# A minibinder against Mucilaginibacter CMP-N-acetylneuraminic acid synthetase

The target was CMP-N-acetylneuraminic acid synthetase from Mucilaginibacter, a member of the enzyme family that activates sialic acid.

Target sequence: MKYVAEIPVRLGSKRVPKKNLRHILGKPMVGYAIDACKQSEFIDSVYVNSEADIMEKLCADYGVNFYRRTPELAEDHIVQDQFNYDFLSNIETENLVMVNPVSPLVTPKDIDDAIRFYEENQLDCLISIREEKLQAFFDHQPLNFNDQALLPMTQNLKPVQLCAWTVCIWNAKKFKEQFEAKGYAVFVGKYGLYPIDPIRSIKVSTEEDFQLAELYLSLKNTAAEKTITYYE

The starting binder had 84 residues: DDDKDDRIFRLLQLYKAALRAHFRQIDDDDDDDDDDYSAYFSGENLKRLQEIRQFFKEKLQAVLNGDDDDDDVDYEEEVEEFMQ

Folding the sequences together gives this model.
Amino acid sequence: MKYVAEIPVRLGSKRVPKKNLRHILGKPMVGYAIDACKQSEFIDSVYVNSEADIMEKLCADYGVNFYRRTPELAEDHIVQDQFNYDFLSNIETENLVMVNPVSPLVTPKDIDDAIRFYEENQLDCLISIREEKLQAFFDHQPLNFNDQALLPMTQNLKPVQLCAWTVCIWNAKKFKEQFEAKGYAVFVGKYGLYPIDPIRSIKVSTEEDFQLAELYLSLKNTAAEKTITYYE
Amino acid sequence: DDDKDDRIFRLLQLYKAALRAHFRQIDDDDDDDDDDYSAYFSGENLKRLQEIRQFFKEKLQAVLNGDDDDDDVDYEEEVEEFMQ
């Protein structure tokens, strides 16, 4: 397979896992990421990677694959280097496409455009980002502007690039080889930073995030037809 | 349309801020704690939440339909008046 999608879900964690089952407009939040992956032009197979039995039932309902990670890989200290290495050791693919289930506004077009960018730039790794055009400091130092000059207009700033983790793509062989050699692989090889829409890349964590996602998705249900039809 | 997308983004950020202010008011007034989000969805609090939802839905729908005013609408001022 050329592209396999992975949707990592952890329900035993204190972080986000219970929220993936909460309904937004009658559909579990994780279901939005599943459907976006299913509608991609490039994704050959979709896997939910989870330790939880309820995710196996949900995968059957959605007609997608369930990858059961061991309980050790669901512990709070486990990072994406480790659970992706386990996944890639057991699921054969040329490339891994990881889609974050707590970003329910991501679209099939977002996934496909990320894959096109990955291919066009001959990348080994793609990390989705959010761009911010504001004066930024890191550890008390200017990051994207010169504080020894007139304050630049924001339209003239180079944006700060913040990792969104909404969609990530890896060359599977290079990820595995680097993890085996070095113990880390998330930024393997030639990597690129791909900007995704700041609204569609939100991570749903708080109640206001859920309300925002629900409102946004309800607007899409009332959006006008994209095609014009004519009598005869 | 970059202008339409910018207005949508701005309105959604204002919506999030309005919701945060509303939920903080409920949390500050609530004697019960313990992850009890039921207060957000009961009685007067639910009615206000529905009003906030409807206000922002109408503004966003107007932008999507091209029915909004074509000048620089001060959404922040309109939201401040509504939230009072």

The site lay near the target's C-terminus, along a helix running from acidic Glu207, Glu208 and Asp209 to hydrophobic Leu212, Leu215, Tyr216 and Leu219, with Pro198 and Ile199 nearby. The binder met it with two helices and the loop between them. Each mutant was made from the running best and compared with it. All structures and outcomes here were computed, not measured.

## Helix 1 along the target helix

F23K was predicted to impair binding. The binder's Phe23 had rested against target Glu207, Glu208 and Gln211, whereas lysine only grazed Glu208. Binder Arg53 also lost its hydrogen bond to target Gln211. A positive charge might seem suited to glutamates, but their side chains also offer carbon surface, which the broad ring probably covered better.

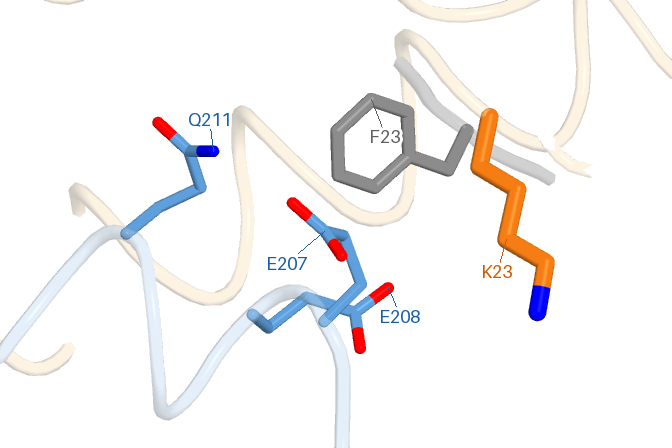
F23K beside target Glu207, Glu208 and Gln211, with the old side chain gray, the new one orange and target residues blue. The close-ups each come from a single predicted structure, whose polar contacts are dashed; the text counts only contacts that most of the models share.

With K16Y, predicted binding was essentially unchanged, and the binder kept Lys16. The lysine had formed a salt bridge with target Asp209 while lying against Glu208 and Leu212. Tyrosine kept these neighbours and hydrogen-bonded to Asp209, suggesting that a neutral donor could stand in for the charge.

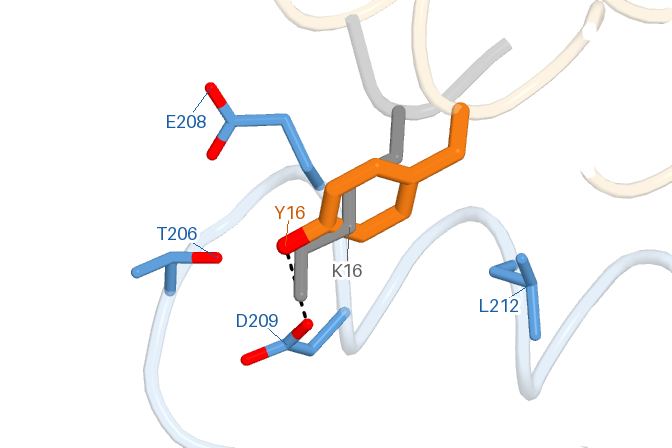
K16Y with target Thr206, Glu208, Asp209 and Leu212.

L19Y came out far behind in the prediction. The binder's Leu19 had fitted against target Glu208 and Gln211, and tyrosine reached Glu207 as well. However, the binder moved on the target, and its Phe23 lost contact with that whole patch. New contacts from binder Asp34 to target Lys18 and Tyr230 did not compensate.

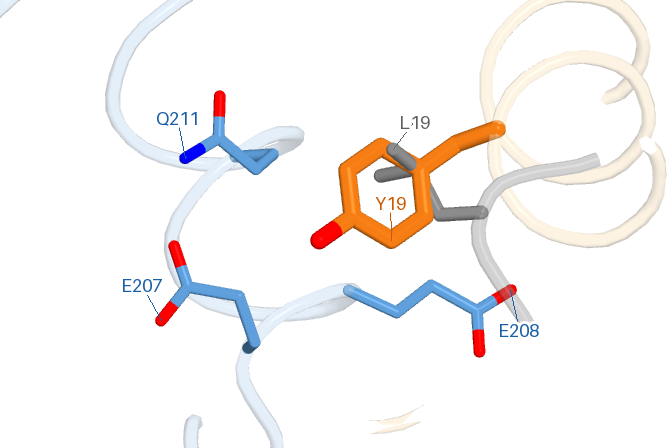
L19Y with target Glu207, Glu208 and Gln211.

Predicted affinity was much lower for L19W. Tryptophan likewise added target Glu207 to the leucine's contacts, while binder Phe23 came away from target Glu208 and Gln211, and binder Tyr40 from Glu207. A large ring here seemed to take space that its neighbours needed.

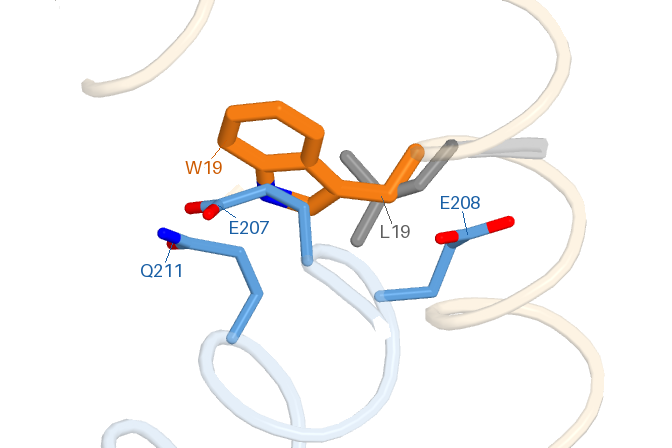
L19W with target Glu207, Glu208 and Gln211.

Y15N reduced predicted binding. The binder's Tyr15 had spanned target Gln211, Leu212 and Leu215, but asparagine reached only Leu215. The short, polar side chain probably left too much of this largely hydrophobic surface uncovered.

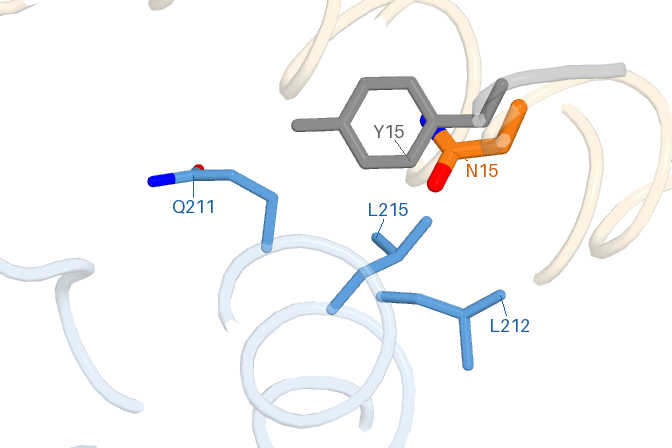
Y15N with target Gln211, Leu212 and Leu215.

## The loop and the hydrophobic flank

Y37P was predicted to improve binding, and this mutant became the running best. Tyr37, in the binder's loop, had made no lasting contact with the target, whereas proline settled against target Glu207 and Ile228. Proline restricts backbone motion, so it may have steadied the loop as well as adding contact surface.

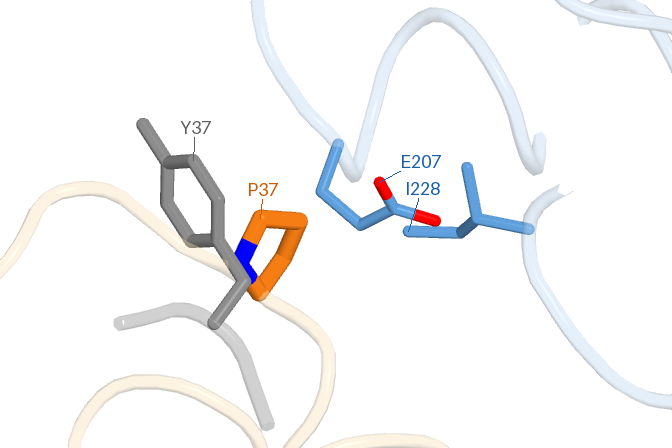
Y37P with target Glu207 and Ile228.

F9Y/F41T/K57H/L64M came out behind in the prediction and was dropped. Binder Phe41 had touched target Glu207, Lys226, Thr227 and Ile228, and threonine held none of these. Binder His57 kept target Leu215 and gained Leu219, but lacked the lysine's hydrogen bond to the Ser218 backbone. Binder Tyr9 and Met64 retained their predecessors' partners. The lost ring at 41 was a plausible cause, although no edit was tested alone.

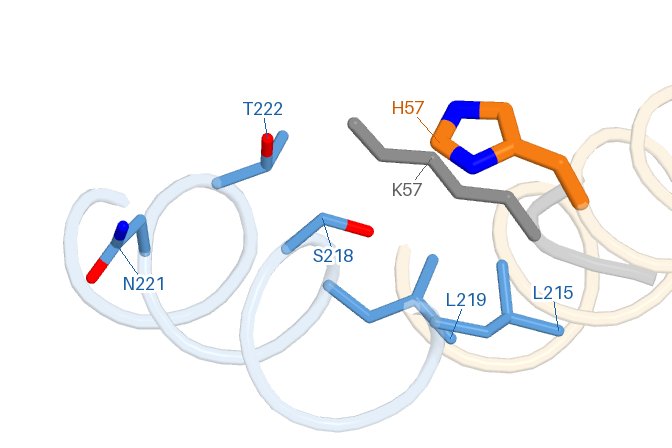
K57H with target Leu215, Ser218, Leu219, Asn221 and Thr222.

Predicted affinity was higher for F9Y/Q13M/D29P/L64M, and all four edits passed into the running best. Binder Tyr9 stayed against target Pro198 and Ile199, and Met64 added target Tyr216 to the leucine's contact with Leu219. Binder Met13 brushed target Ile202 and Leu212 where glutamine had brushed Ile199, while position 29 remained off the interface.

Elsewhere, binder Ile8, Arg53 and Lys57 gained contacts with target Ile199, Leu215 and Leu219 respectively, although a few others, including those of binder Phe23 and Arg53 with target Gln211, were lost. Broader hydrophobic coverage may explain the gain, but no single edit could be credited. Since F9Y and L64M also appeared in the previous mutant, their presence alone did not decide the outcome.

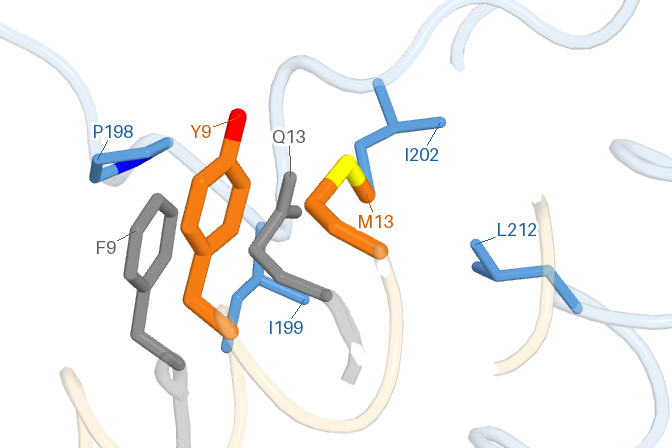
F9Y and Q13M with target Pro198, Ile199, Ile202 and Leu212.

## The acidic patch

L19F was predicted to be very harmful. Like tyrosine and tryptophan, phenylalanine kept the leucine's contacts with target Glu208 and Gln211 and extended to Glu207. Binder Phe23 lost both glutamates, and a new hydrogen bond from binder Tyr15 to target Gln211 did not make up the difference. Phenylalanine has no polar group, so the shared problem was probably ring bulk or shape.

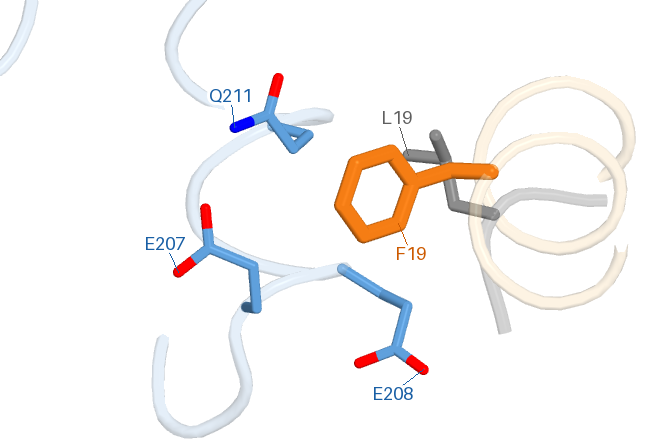
L19F with target Glu207, Glu208 and Gln211.

R20P greatly reduced predicted binding. The binder's Arg20 had formed a salt bridge with target Glu208, while proline found no stable partner. The binder shifted, gaining backbone hydrogen bonds at its Phe23 but losing contacts at its Ile8, Tyr40 and Lys57. Proline lacks the amide hydrogen that a helix relies on, so distortion of helix 1 may have mattered as much as the lost charge.

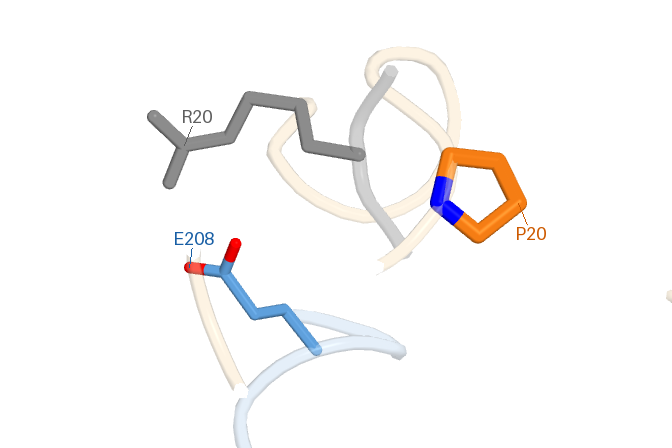
R20P with target Glu208.

Predicted affinity was lower with K16E. The binder's lysine had paired with target Asp209 and touched Glu208; glutamate gave up both and put a negative charge next to the aspartate. Together with the tolerated tyrosine, this suggested that position 16 needed to donate a hydrogen bond to Asp209, with an acid probably being repelled.

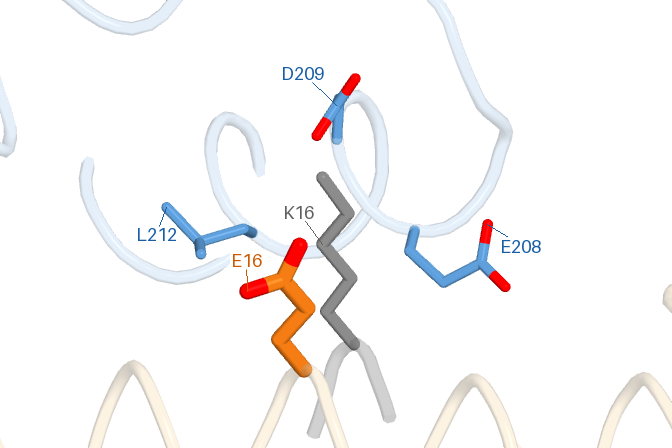
K16E with target Glu208, Asp209 and Leu212.

## Helix 2 and the interface rim

R10Q/F23K/N45G/R53Y fell far behind in the prediction. Binder Lys23 again only skimmed target Glu208, where phenylalanine had covered both it and Glu207. Binder Tyr53 kept target Leu215 but lost the arginine's salt bridge to Glu214. Binder positions 10 and 45 had no lasting target contact before or after, although glycine can weaken a helix. F23K had been unfavorable alone, but the shares of the other edits could not be separated.

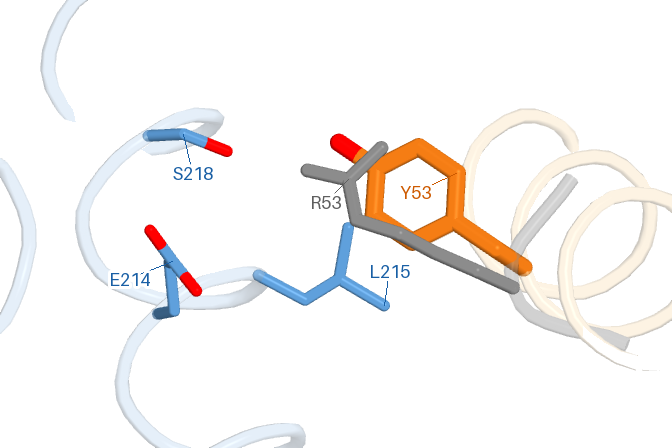
R53Y with target Glu214, Leu215 and Ser218.

N65D was predicted to be harmless, but it offered no clear gain and was not kept. The binder's Asn65 had only marginal contact with target Lys226, and aspartate formed no stable pair with it despite the opposite charge. Small gains elsewhere, such as binder Pro37 and Phe41 meeting target Ile228, made little difference.

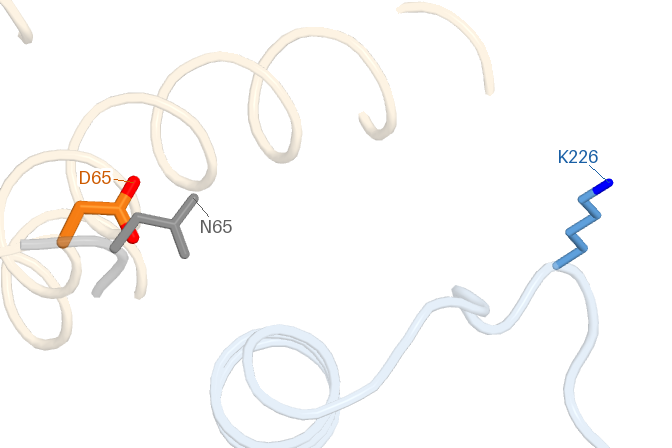
N65D with target Lys226.

For R10E/F23K/K59L/Q61K, predicted binding was sharply reduced, and the binder could not be placed reliably on the target. Beforehand, binder Phe23 had contacted target Glu207 and Glu208, binder Gln61 had touched target Leu219, and binder Arg10 and Lys59 had no regular partners. Losing the ring at 23 probably contributed, but there were no trustworthy new contacts to explain the size of the drop.

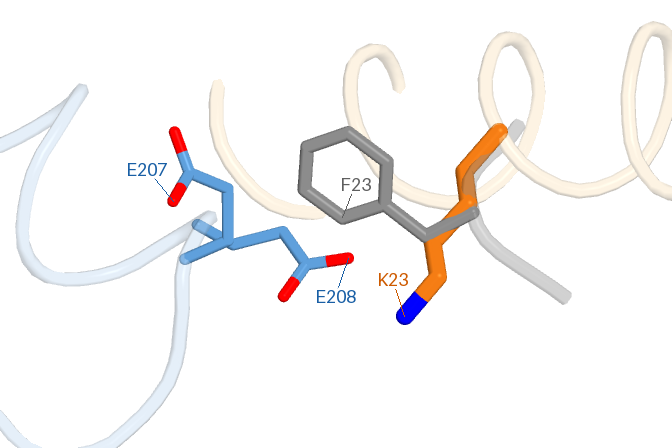
F23K with target Glu207 and Glu208.

D5Q left predicted affinity about where it was, so the binder kept Asp5. That aspartate had sat near the similarly charged Asp197 of the target. Glutamine hydrogen-bonded to Asp197 and also touched target Ile199. The contacts looked more favorable and did not explain the flat result, though water may have screened the repulsion at this edge.

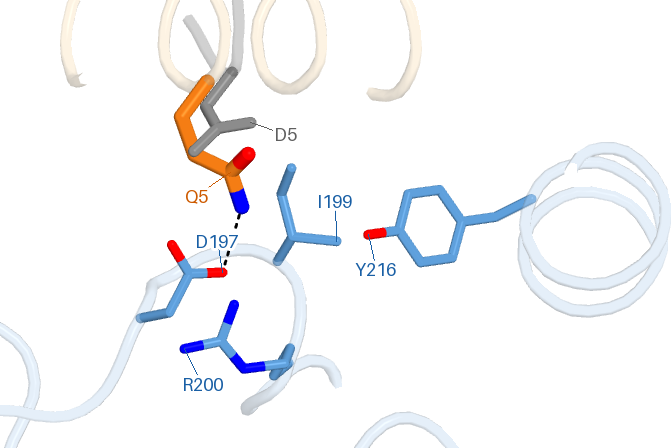
D5Q with target Asp197, Ile199, Arg200 and Tyr216.

Q61K made no real difference to predicted binding and was not carried forward. Glutamine and lysine at this binder position both lay against target Leu219, probably through the carbon portions of their side chains. This edit alone was therefore unlikely to account for the large drop in the combination that included it.

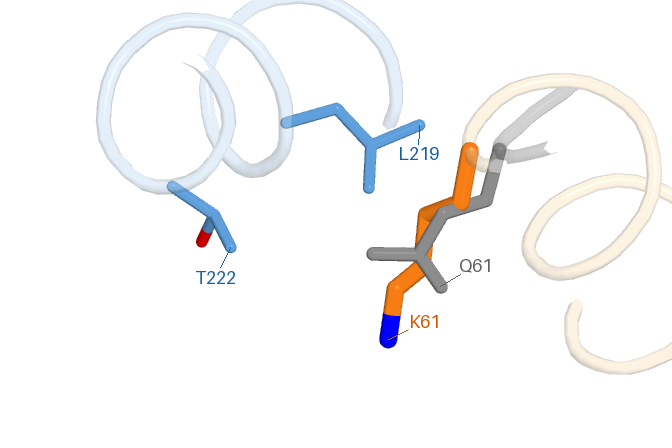
Q61K with target Leu219 and Thr222.

## The resulting design

The best design overall carried F9Y/Q13M/D29P/Y37P/L64M. It came out ahead of the starting binder in the prediction, and its interface was modelled with confidence.

Final sequence: DDDKDDRIYRLLMLYKAALRAHFRQIDDPDDDDDDDPSAYFSGENLKRLQEIRQFFKEKLQAVMNGDDDDDDVDYEEEVEEFMQ

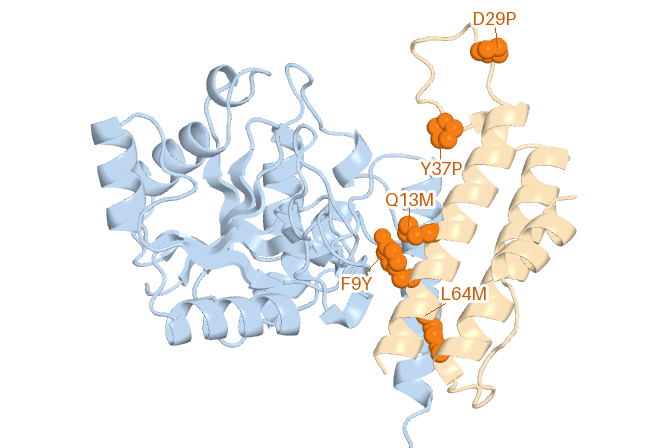
The whole final complex, with the target pale blue, the binder pale orange and side chains that differ from the start shown as orange spheres.

## What the target wants from a binder

At the target's acidic patch, the predictions favored both covering the glutamates and pairing with the charges. Binder position 23 did better with phenylalanine than lysine over target Glu207 and Glu208, and position 19 with compact leucine than any aromatic tried. Position 16 accepted either lysine or tyrosine as a donor to target Asp209. Binder Arg20 and Arg53 supplied salt bridges to target Glu208 and Glu214, although the value of neither bridge was isolated. In the binder's loop, proline was favored at 37, joining Tyr40 and Phe41 against target Glu207.

On the hydrophobic flank, the predictions favored tyrosine over asparagine at binder position 15, across target Gln211, Leu212 and Leu215. In the best model, binder Ile8, Tyr9 and Leu12 covered target Ile199, while binder Lys57, Leu60 and Met64 lined the stretch from target Leu215 to Leu219. Tyr9, Met13, Pro29 and Met64 in the binder were supported only as a set, and its rim positions 5, 61 and 65 were indifferent to the edits tried.

The predictions argued most strongly against aromatic rings at binder position 19 and proline within helix 1 at 20. They also disfavored an acid at 16, a short polar side chain at 15 and lysine at 23.